The target is a cupin type-1 domain-containing protein.

Target sequence: MLNVLQGIPYQAEGMGKRKLVDEKHLLVMQIALRAGQAVPQHNANSNVHLLVLSGEVTVTIDNDGHMLKQGDLLAVAFKSAMSIKNIGAQEATFLVIKTPNPCEMQK

Starting antibody Fv, numbered sequentially along each chain: VH: QVQLVQSGAEVKKPGASVKVSCKASGYTFTDYTIVWVRQAPGQGLEWMGDLHPKTGFTFYSENFKGRVTMTRDTSTSTVYMELSSLRSEDTAVYYCARVGKNSSFFEHWGQGTLVTVSS VL: DIQMTQSPSSLSASVGDRVTITCQASQDIIDFLSWYQQKPGKAPKLLIYYAIQLEDGVPSRFSGSGSGQDYTLTISSLQPEDFATYYCLQDLDKPYTFGQGTKLEIK

Co-folded model of the target and the binder:
Amino acid sequence: MLNVLQGIPYQAEGMGKRKLVDEKHLLVMQIALRAGQAVPQHNANSNVHLLVLSGEVTVTIDNDGHMLKQGDLLAVAFKSAMSIKNIGAQEATFLVIKTPNPCEMQK
Amino acid sequence: QVQLVQSGAEVKKPGASVKVSCKASGYTFTDYTIVWVRQAPGQGLEWMGDLHPKTGFTFYSENFKGRVTMTRDTSTSTVYMELSSLRSEDTAVYYCARVGKNSSFFEHWGQGTLVTVSS
Amino acid sequence: DIQMTQSPSSLSASVGDRVTITCQASQDIIDFLSWYQQKPGKAPKLLIYYAIQLEDGVPSRFSGSGSGQDYTLTISSLQPEDFATYYCLQDLDKPYTFGQGTKLEIK
Repeated sequence: MLNVLQGIPYQAEGMGKRKLVDEKHLLVMQIALRAGQAVPQHNANSNVHLLVLSGEVTVTIDNDGHMLKQGDLLAVAFKSAMSIKNIGAQEATFLVIKTPNPCEMQK
Repeated sequence: QVQLVQSGAEVKKPGASVKVSCKASGYTFTDYTIVWVRQAPGQGLEWMGDLHPKTGFTFYSENFKGRVTMTRDTSTSTVYMELSSLRSEDTAVYYCARVGKNSSFFEHWGQGTLVTVSS
Repeated sequence: DIQMTQSPSSLSASVGDRVTITCQASQDIIDFLSWYQQKPGKAPKLLIYYAIQLEDGVPSRFSGSGSGQDYTLTISSLQPEDFATYYCLQDLDKPYTFGQGTKLEIK
């Protein structure tokens, strides 16, 4: 059993990240952003759900912006362009839930 | 201290199979994924696949097209990689490695096992 | 599959030199990039993970930088023990793929 609110991998430079689940049908990553940090734009390599555990982040999907706060769950479709920024003053952490594991999207 | 000790060098003929062992110590065996990487003489590194020891779950590179099987024995903290239908281009050093905690980068490596495939 | 291209393929340098080695991914890998050092007849050794994070026990003269598709390993003041082959690895998506290597030789 892992408590995802314990030992959150915030970094002085760059995003923090850790892999929580890596299975055929499911990949779960946790991302940790200090104030001003970001996940740069990239294409979703599976069907993604973002779940904010604490803090707030701004998510851009293609050209549409979304403000997410604690408890918000947002779907991001496969191949969508996605970027995530913490423009607030506080730390933020969220889950990136991928179904299936991206390696299964090529089968 | 984390340690991965691999079985000794092997010489095989084309068409045979080889099974390389990787015995882990110094950590909780079932908590970390083991990967296999090979390196042909004078060449770069190639990821072959990984095994999750708790579940036995595996992911294989398509480059081996059903020729590779990875297994584990939790009672001996040992991972095995078997490569079948060997070809001369399978001559390589085969490494096991353990990923970092909650990650997929290759933090600790075994010493390597040379497999030579010759007629 | 994500292709990783290292440059240069080989490089000659003197003790005390500052050395840079680059790795380019065929798509954005969002800092899922690690660097390894390999000496002849030895297993690779992890230096840097998540693009910029120094592995415990690795000398501080090693550093990583970059983002997106372009990443750099820097050795700030080359030591005799640093003559080796260096590889990058992307671990964003399976199959995990290495760069082809950069051989660093003594001048």

All structures and outcomes here are predicted rather than measured, and may not reflect real binding.

## Trial 1: VH His52 and Asn102

Q: With lysine in place of VH His52 and glutamine in place of VH Asn102, would one anticipate weaker predicted binding than at the start?

A: No, better binding is predicted, and this becomes the template, the design that further replacements build on. Lys52 rests against target Asp22 as histidine did, but its positive charge adds a salt bridge. Gln102 keeps the contact with target Arg18 and the backbone-to-backbone hydrogen bond with target Lys19, while dropping asparagine's additional bond. VH Phe57 and Phe59 lose contact with target Glu23. Neither replacement can claim the gain alone.

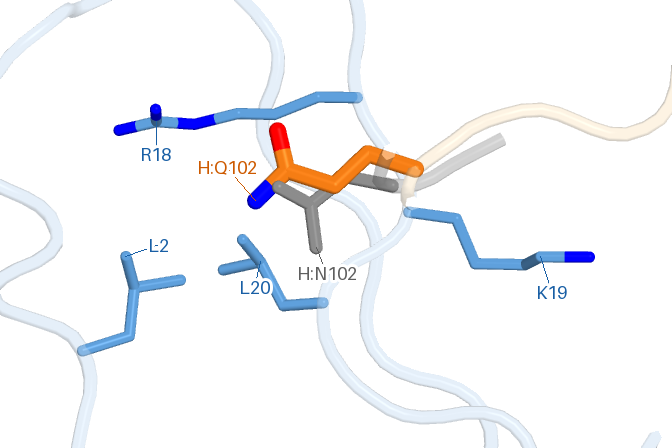
Glutamine (orange) in place of VH Asn102 (gray), with target Arg18, Lys19 and Leu20 (blue). These views use one predicted model apiece and draw its polar contacts as dashes; only those that persist from model to model count as bonds in the text.

## Trial 2: VL Tyr96

Q: Is isoleucine in place of VL Tyr96 expected to make binding worse?

A: Yes, far worse, and no reliable complex is predicted. Tyr96 only grazes target Lys19 in the template, so direct contact hardly explains this. Its ring may support the neighbouring loops in a way isoleucine cannot.

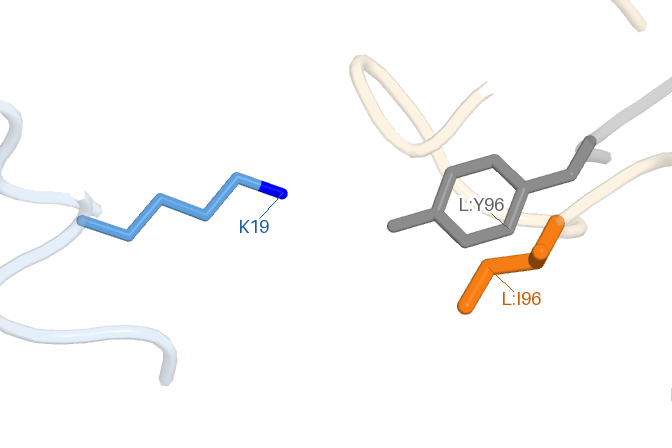
Isoleucine in place of VL Tyr96, with target Lys19.

## Trial 3: VH Phe57

Q: Would glutamate in place of VH Phe57 strengthen the predicted grip?

A: Yes, and it joins the template. Phenylalanine only brushed target Lys24, whereas glutamate settles against it, plausibly because an acid suits a lysine neighbour. VH Lys52 also gains a hydrogen bond to the backbone of target Asp22.

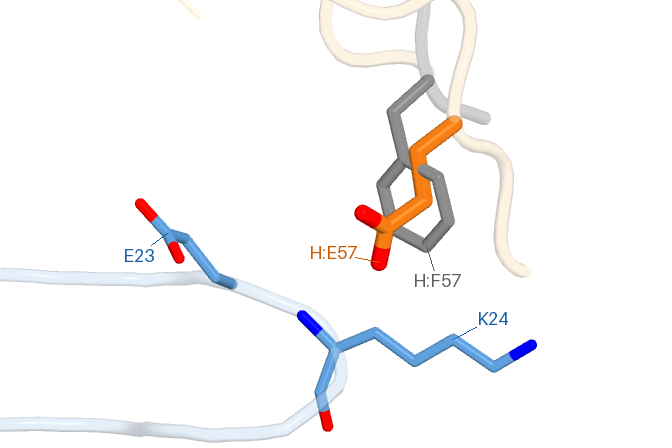
Glutamate in place of VH Phe57, with target Glu23 and Lys24.

## Trial 4: VL Asp31, Phe32 and Leu92

Q: What is the verdict on alanine in place of VL Asp31, leucine in place of VL Phe32 and aspartate in place of VL Leu92: help, hindrance or neither?

A: A large hindrance to predicted binding, leaving the antibody's placement uncertain. In the template, Phe32 lies against target Lys17 and Met29, while Asp31 skims target Met15 and Lys17, and Leu92 skims target Asn45. Losing the broad aromatic face is a plausible cause, but any of the three could contribute.

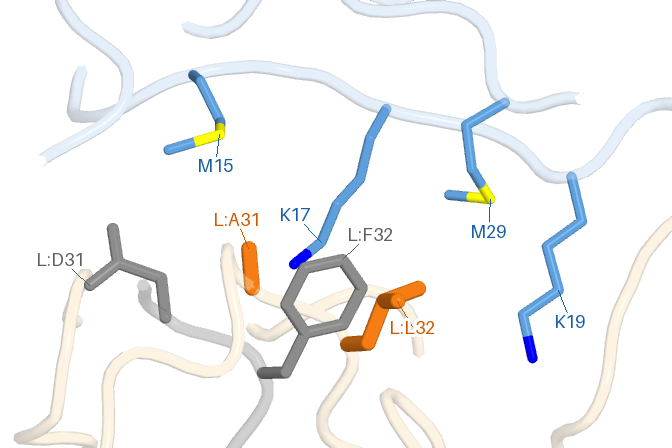
Leucine in place of VL Phe32 and alanine in place of VL Asp31, with target Met15, Lys17 and Met29.

## Trial 5: VH Ser104 and VL Asp93

Q: Would one anticipate weaker predicted binding with tyrosine in place of VH Ser104 and leucine in place of VL Asp93?

A: Yes, binding is predicted to be much weaker, with no convincing bound arrangement. The template's Ser104 hydrogen-bonds to target Lys19, and its Asp93 to target Gln106. Tyrosine may be too bulky for serine's spot, and leucine's side chain cannot form hydrogen bonds, but their effects cannot be separated.

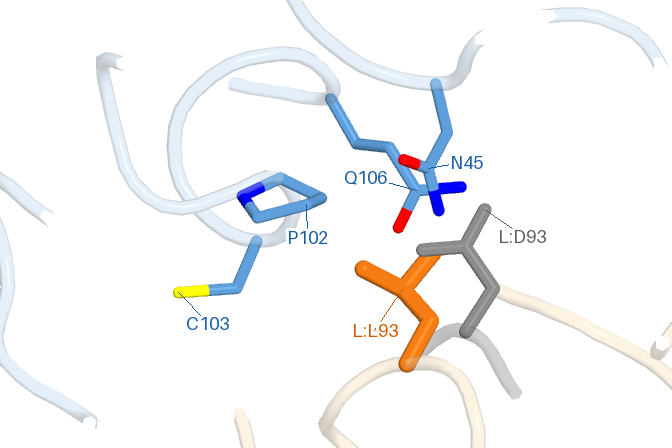
Leucine in place of VL Asp93, with target Asn45, Pro102 and Gln106.

## Trial 6: VH Lys52

Q: Is histidine in place of VH Lys52, restoring the original residue, expected to bind worse?

A: Yes, far worse, and the complex can no longer be modelled with confidence. Lysine offers target Asp22 a salt bridge and a hydrogen bond to its backbone. Histidine is shorter, stiffer and mostly uncharged, so the cause could be either those lost bonds or a ring that fits this template poorly.

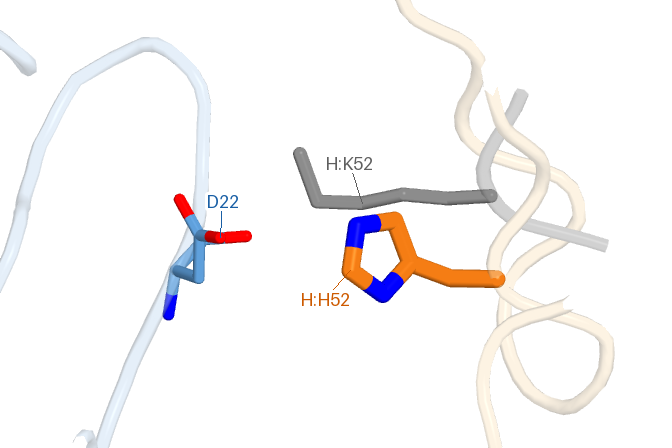
Histidine in place of VH Lys52, with target Asp22.

## Trial 7: VL Tyr50

Q: Would leucine in place of VL Tyr50 tighten the modelled grip?

A: No, the predicted grip weakens greatly, and no dependable binding position emerges. Tyr50 lies against target Lys17. A flat ring can cradle lysine's long side chain, something branched leucine probably does less well.

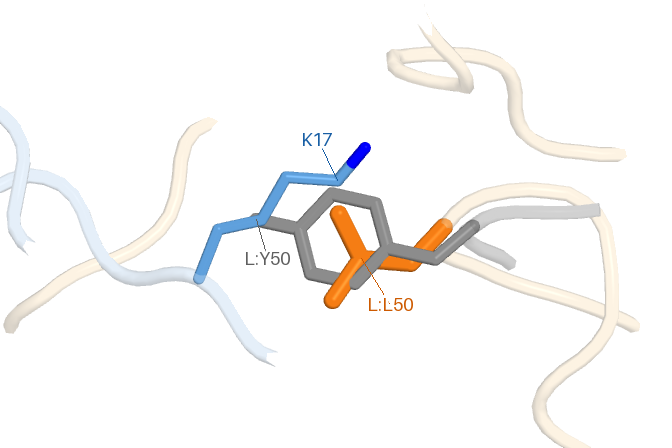
Leucine in place of VL Tyr50, with target Lys17.

## Trial 8: VL Leu92

Q: Is tryptophan in place of VL Leu92 a help, a hindrance or neither?

A: A large help to predicted binding, and it enters the template. Leucine scarcely reached target Asn45. Tryptophan presses against both target His42 and Asn45, and its backbone hydrogen-bonds to the latter. In this template, the larger ring seems to secure a loosely held part of the interface.

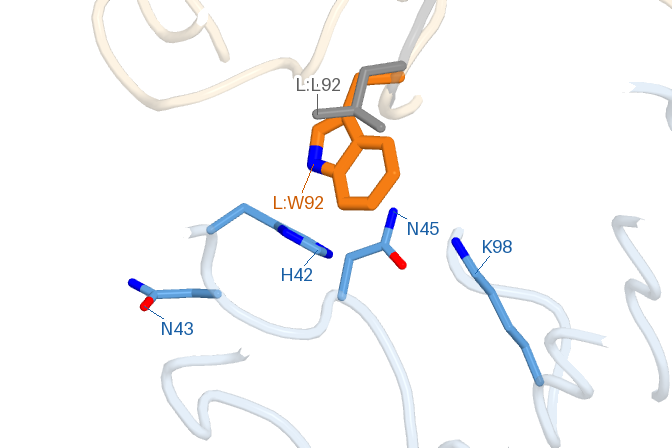
Tryptophan in place of VL Leu92, with target His42, Asn43 and Asn45.

## Trial 9: VH Ser103 and VL Gln53

Q: Would one anticipate weaker predicted binding with asparagine in place of both VH Ser103 and VL Gln53?

A: Yes, binding is expected to be far weaker. Ser103 bonded to target Lys19 through its own backbone, whereas Asn103 leans on that lysine and bonds to the target's backbone. The shorter Asn53 hydrogen-bonds to target Gln11 but gives up glutamine's bond to the backbone of target Glu13.

Elsewhere, VL Asp31 gains a salt bridge to target Lys17, while VH Lys52 loses its bridge to target Asp22 and VH Ser104 its bond to target Lys19. The losses apparently outweigh the new contacts.

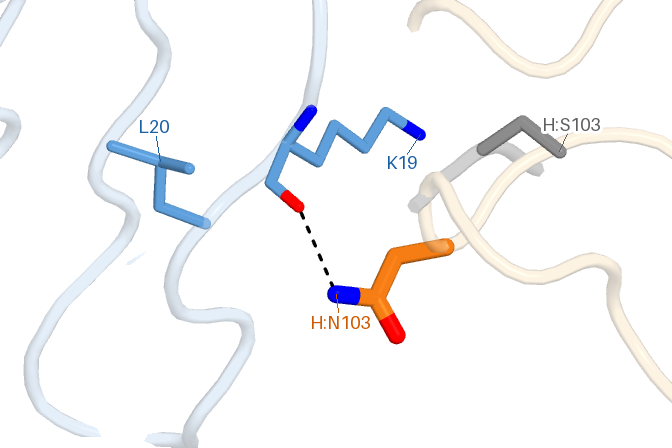
Asparagine in place of VH Ser103, with target Lys19 and Leu20.

## Trial 10: VH Val99, VL Asp93 and VL Lys94

Q: Is predicted binding going to worsen with glutamate in place of both VH Val99 and VL Asp93, plus arginine in place of VL Lys94?

A: No, it is predicted to improve, and all three join the template. Where valine made no lasting contact, Glu99 forms a salt bridge with target Lys19. Glu93 turns aspartate's glancing contacts into a hydrogen bond with target Asn45 and a salt bridge with target Lys107. Arg94 retains contact with target Cys103 and adds a bridge to target Asp22. VH Thr58 and Phe59 also engage target Lys24.

Together, these pairings seem to outweigh the like charges brought close: Glu99 near target Asp22, and Arg94 near target Lys19.

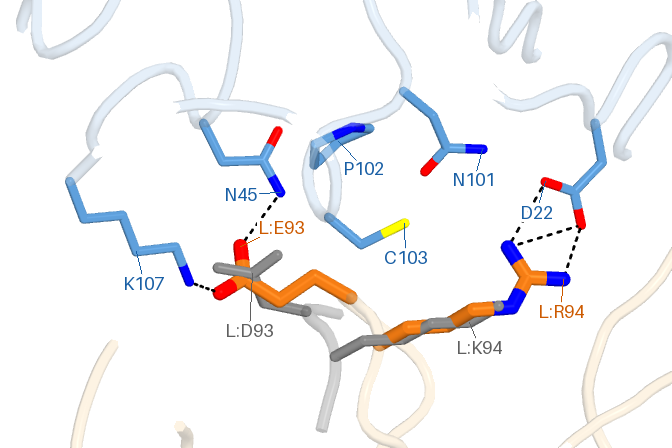
Arginine in place of VL Lys94 and glutamate in place of VL Asp93, with target Asp22, Asn45, Cys103 and Lys107.

## Trial 11: VH Gln102

Q: Would lysine in place of VH Gln102 strengthen the computed grip?

A: No, predicted binding stays roughly where it was, so glutamine remains. Both residues touch target Arg18 and pair backbone to backbone with target Lys19, against which lysine adds some packing. A backbone-based contact may explain the tolerance.

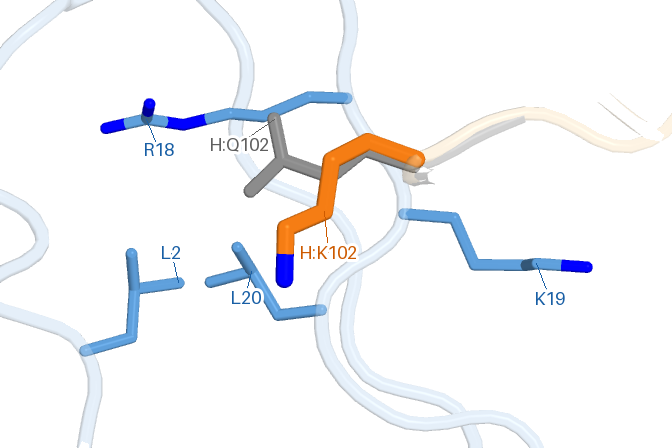
Lysine in place of VH Gln102, with target Arg18, Lys19 and Leu20.

## Trial 12: VL Arg94

Q: What is the verdict on phenylalanine in place of VL Arg94: help, hindrance or neither?

A: A hindrance to predicted binding. Phenylalanine still meets target Cys103, and its backbone bonds to target Gln106, but the salt bridge to target Asp22 disappears. VH Lys52, Glu57 and Thr58 also lose hydrogen bonds around target Asp22 and Lys24, suggesting that arginine helps seat this whole stretch.

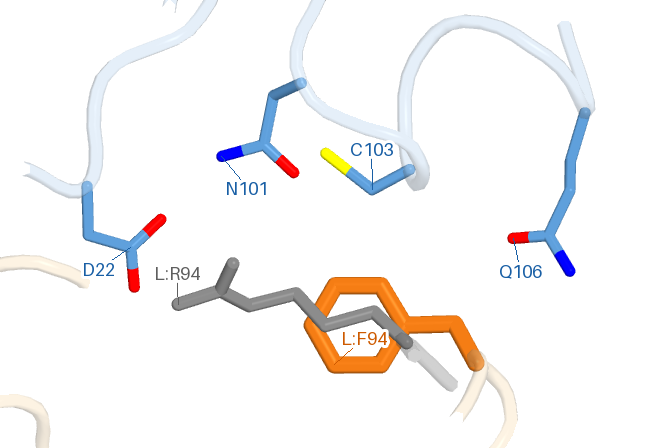
Phenylalanine in place of VL Arg94, with target Asp22, Cys103 and Gln106.

## Trial 13: VH Thr58 and VL Asp31

Q: Would one anticipate weaker predicted binding with isoleucine in place of VH Thr58 and glutamate in place of VL Asp31?

A: No, comparable binding is predicted, and the template stands. Before and after, VH position 58 bonds to target Lys24 and VL position 31 to target Lys17. Both use their backbones, probably leaving the side chains some freedom.

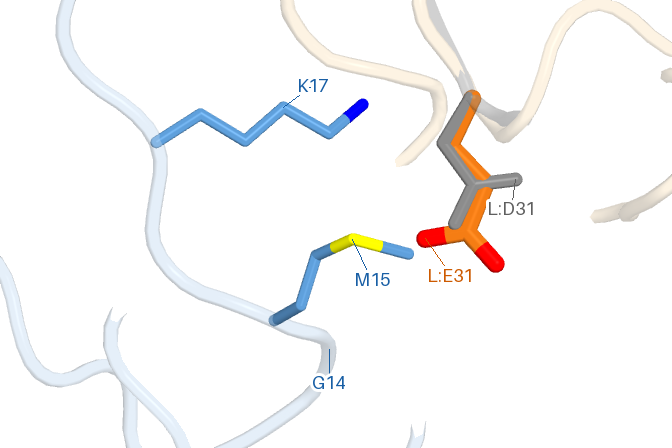
Glutamate in place of VL Asp31, with target Gly14, Met15 and Lys17.

## Trial 14: VH Lys52

Q: Is alanine in place of VH Lys52 expected to bind worse?

A: No, it is expected to bind about equally, and lysine stays. Alanine gives up the packing and hydrogen bond with target Asp22, but in this template the salt bridge to that residue comes from VL Arg94. Histidine's earlier cost may therefore reflect an awkward ring, or a need for charge that Arg94 now meets.

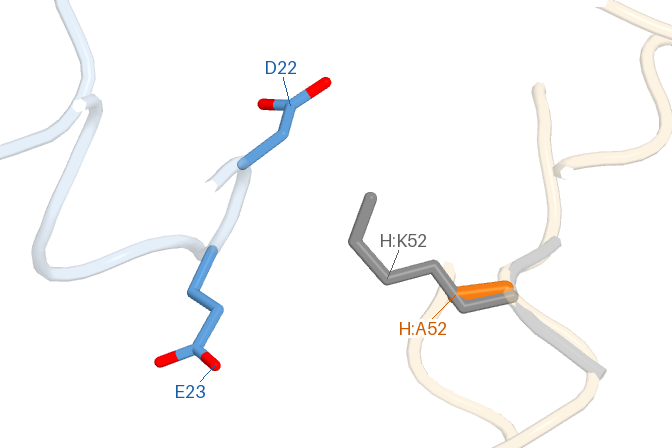
Alanine in place of VH Lys52, with target Asp22 and Glu23.

## Trial 15: VL Trp92

Q: Would leucine in place of VL Trp92, a return to the starting residue, strengthen the predicted grip?

A: No, predicted binding hardly moves, and tryptophan stays. Leucine trades packing against target His42 and Asn45 for faint contact with target Asn45 and Lys98. These contacts don't explain why undoing a large gain costs so little. Perhaps the replacements from trial 10 now steady the region.

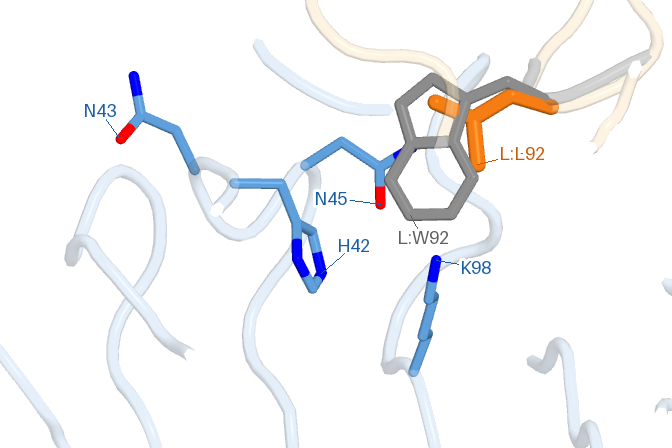
Leucine in place of VL Trp92, with target His42, Asn45 and Lys98.

## Trial 16: VH Glu107

Q: Is aspartate in place of VH Glu107 a help, a hindrance or neither?

A: Neither, really, in the prediction, so the template is unchanged. The replacement keeps the charge, and neither acid makes sustained contact with the target.

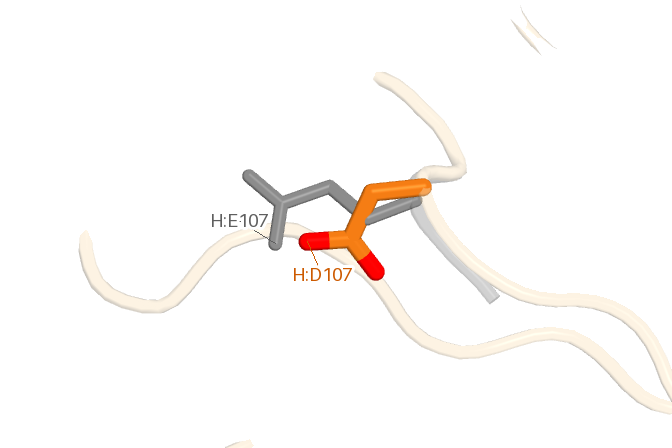
Aspartate in place of VH Glu107, with no target residue close enough to show.

## What the target wants

The best design is the template from trial 10, predicted to bind far better than the start. It carries VH Lys52, Glu57, Glu99 and Gln102, with VL Trp92, Glu93 and Arg94.

Final sequence: VH: QVQLVQSGAEVKKPGASVKVSCKASGYTFTDYTIVWVRQAPGQGLEWMGDLKPKTGETFYSENFKGRVTMTRDTSTSTVYMELSSLRSEDTAVYYCAREGKQSSFFEHWGQGTLVTVSS VL: DIQMTQSPSSLSASVGDRVTITCQASQDIIDFLSWYQQKPGKAPKLLIYYAIQLEDGVPSRFSGSGSGQDYTLTISSLQPEDFATYYCLQDWERPYTFGQGTKLEIK

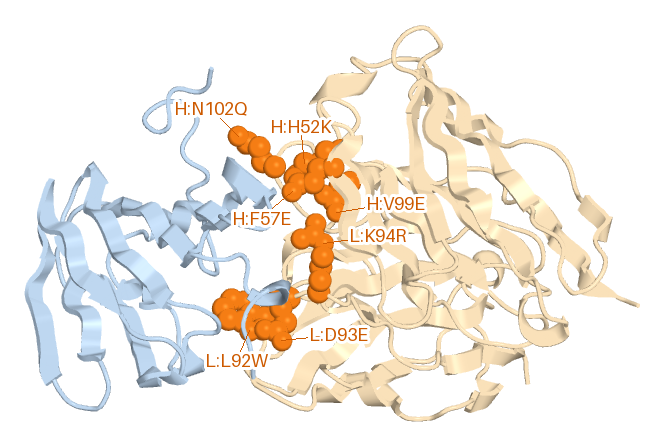
The final complex, with the target pale blue, the binder pale orange and side chains that differ from the start as orange spheres.

The predictions favor long, complementary charges: VH Glu57 by target Lys24 and, as a group, VH Glu99 at target Lys19, VL Glu93 at target Lys107 and VL Arg94 at target Asp22. They also favor keeping the aromatic VL Phe32 and Tyr50 against target Lys17, and the small, polar VH Ser104 at target Lys19. VL Trp92 covers target His42 and Asn45, although it and VH Lys52 are individually dispensable in the final design. VH positions 58 and 102 and VL position 31 bond through their backbones and tolerate some variation.

The predictions disfavor aliphatic replacements for VL Tyr50 or Tyr96, histidine at VH 52, phenylalanine at VL 94, and asparagines at VH 103 and VL 53 together. Above all, they favor keeping aromatic cover on target Lys17, polar partners for target Lys19 and a positive charge facing target Asp22.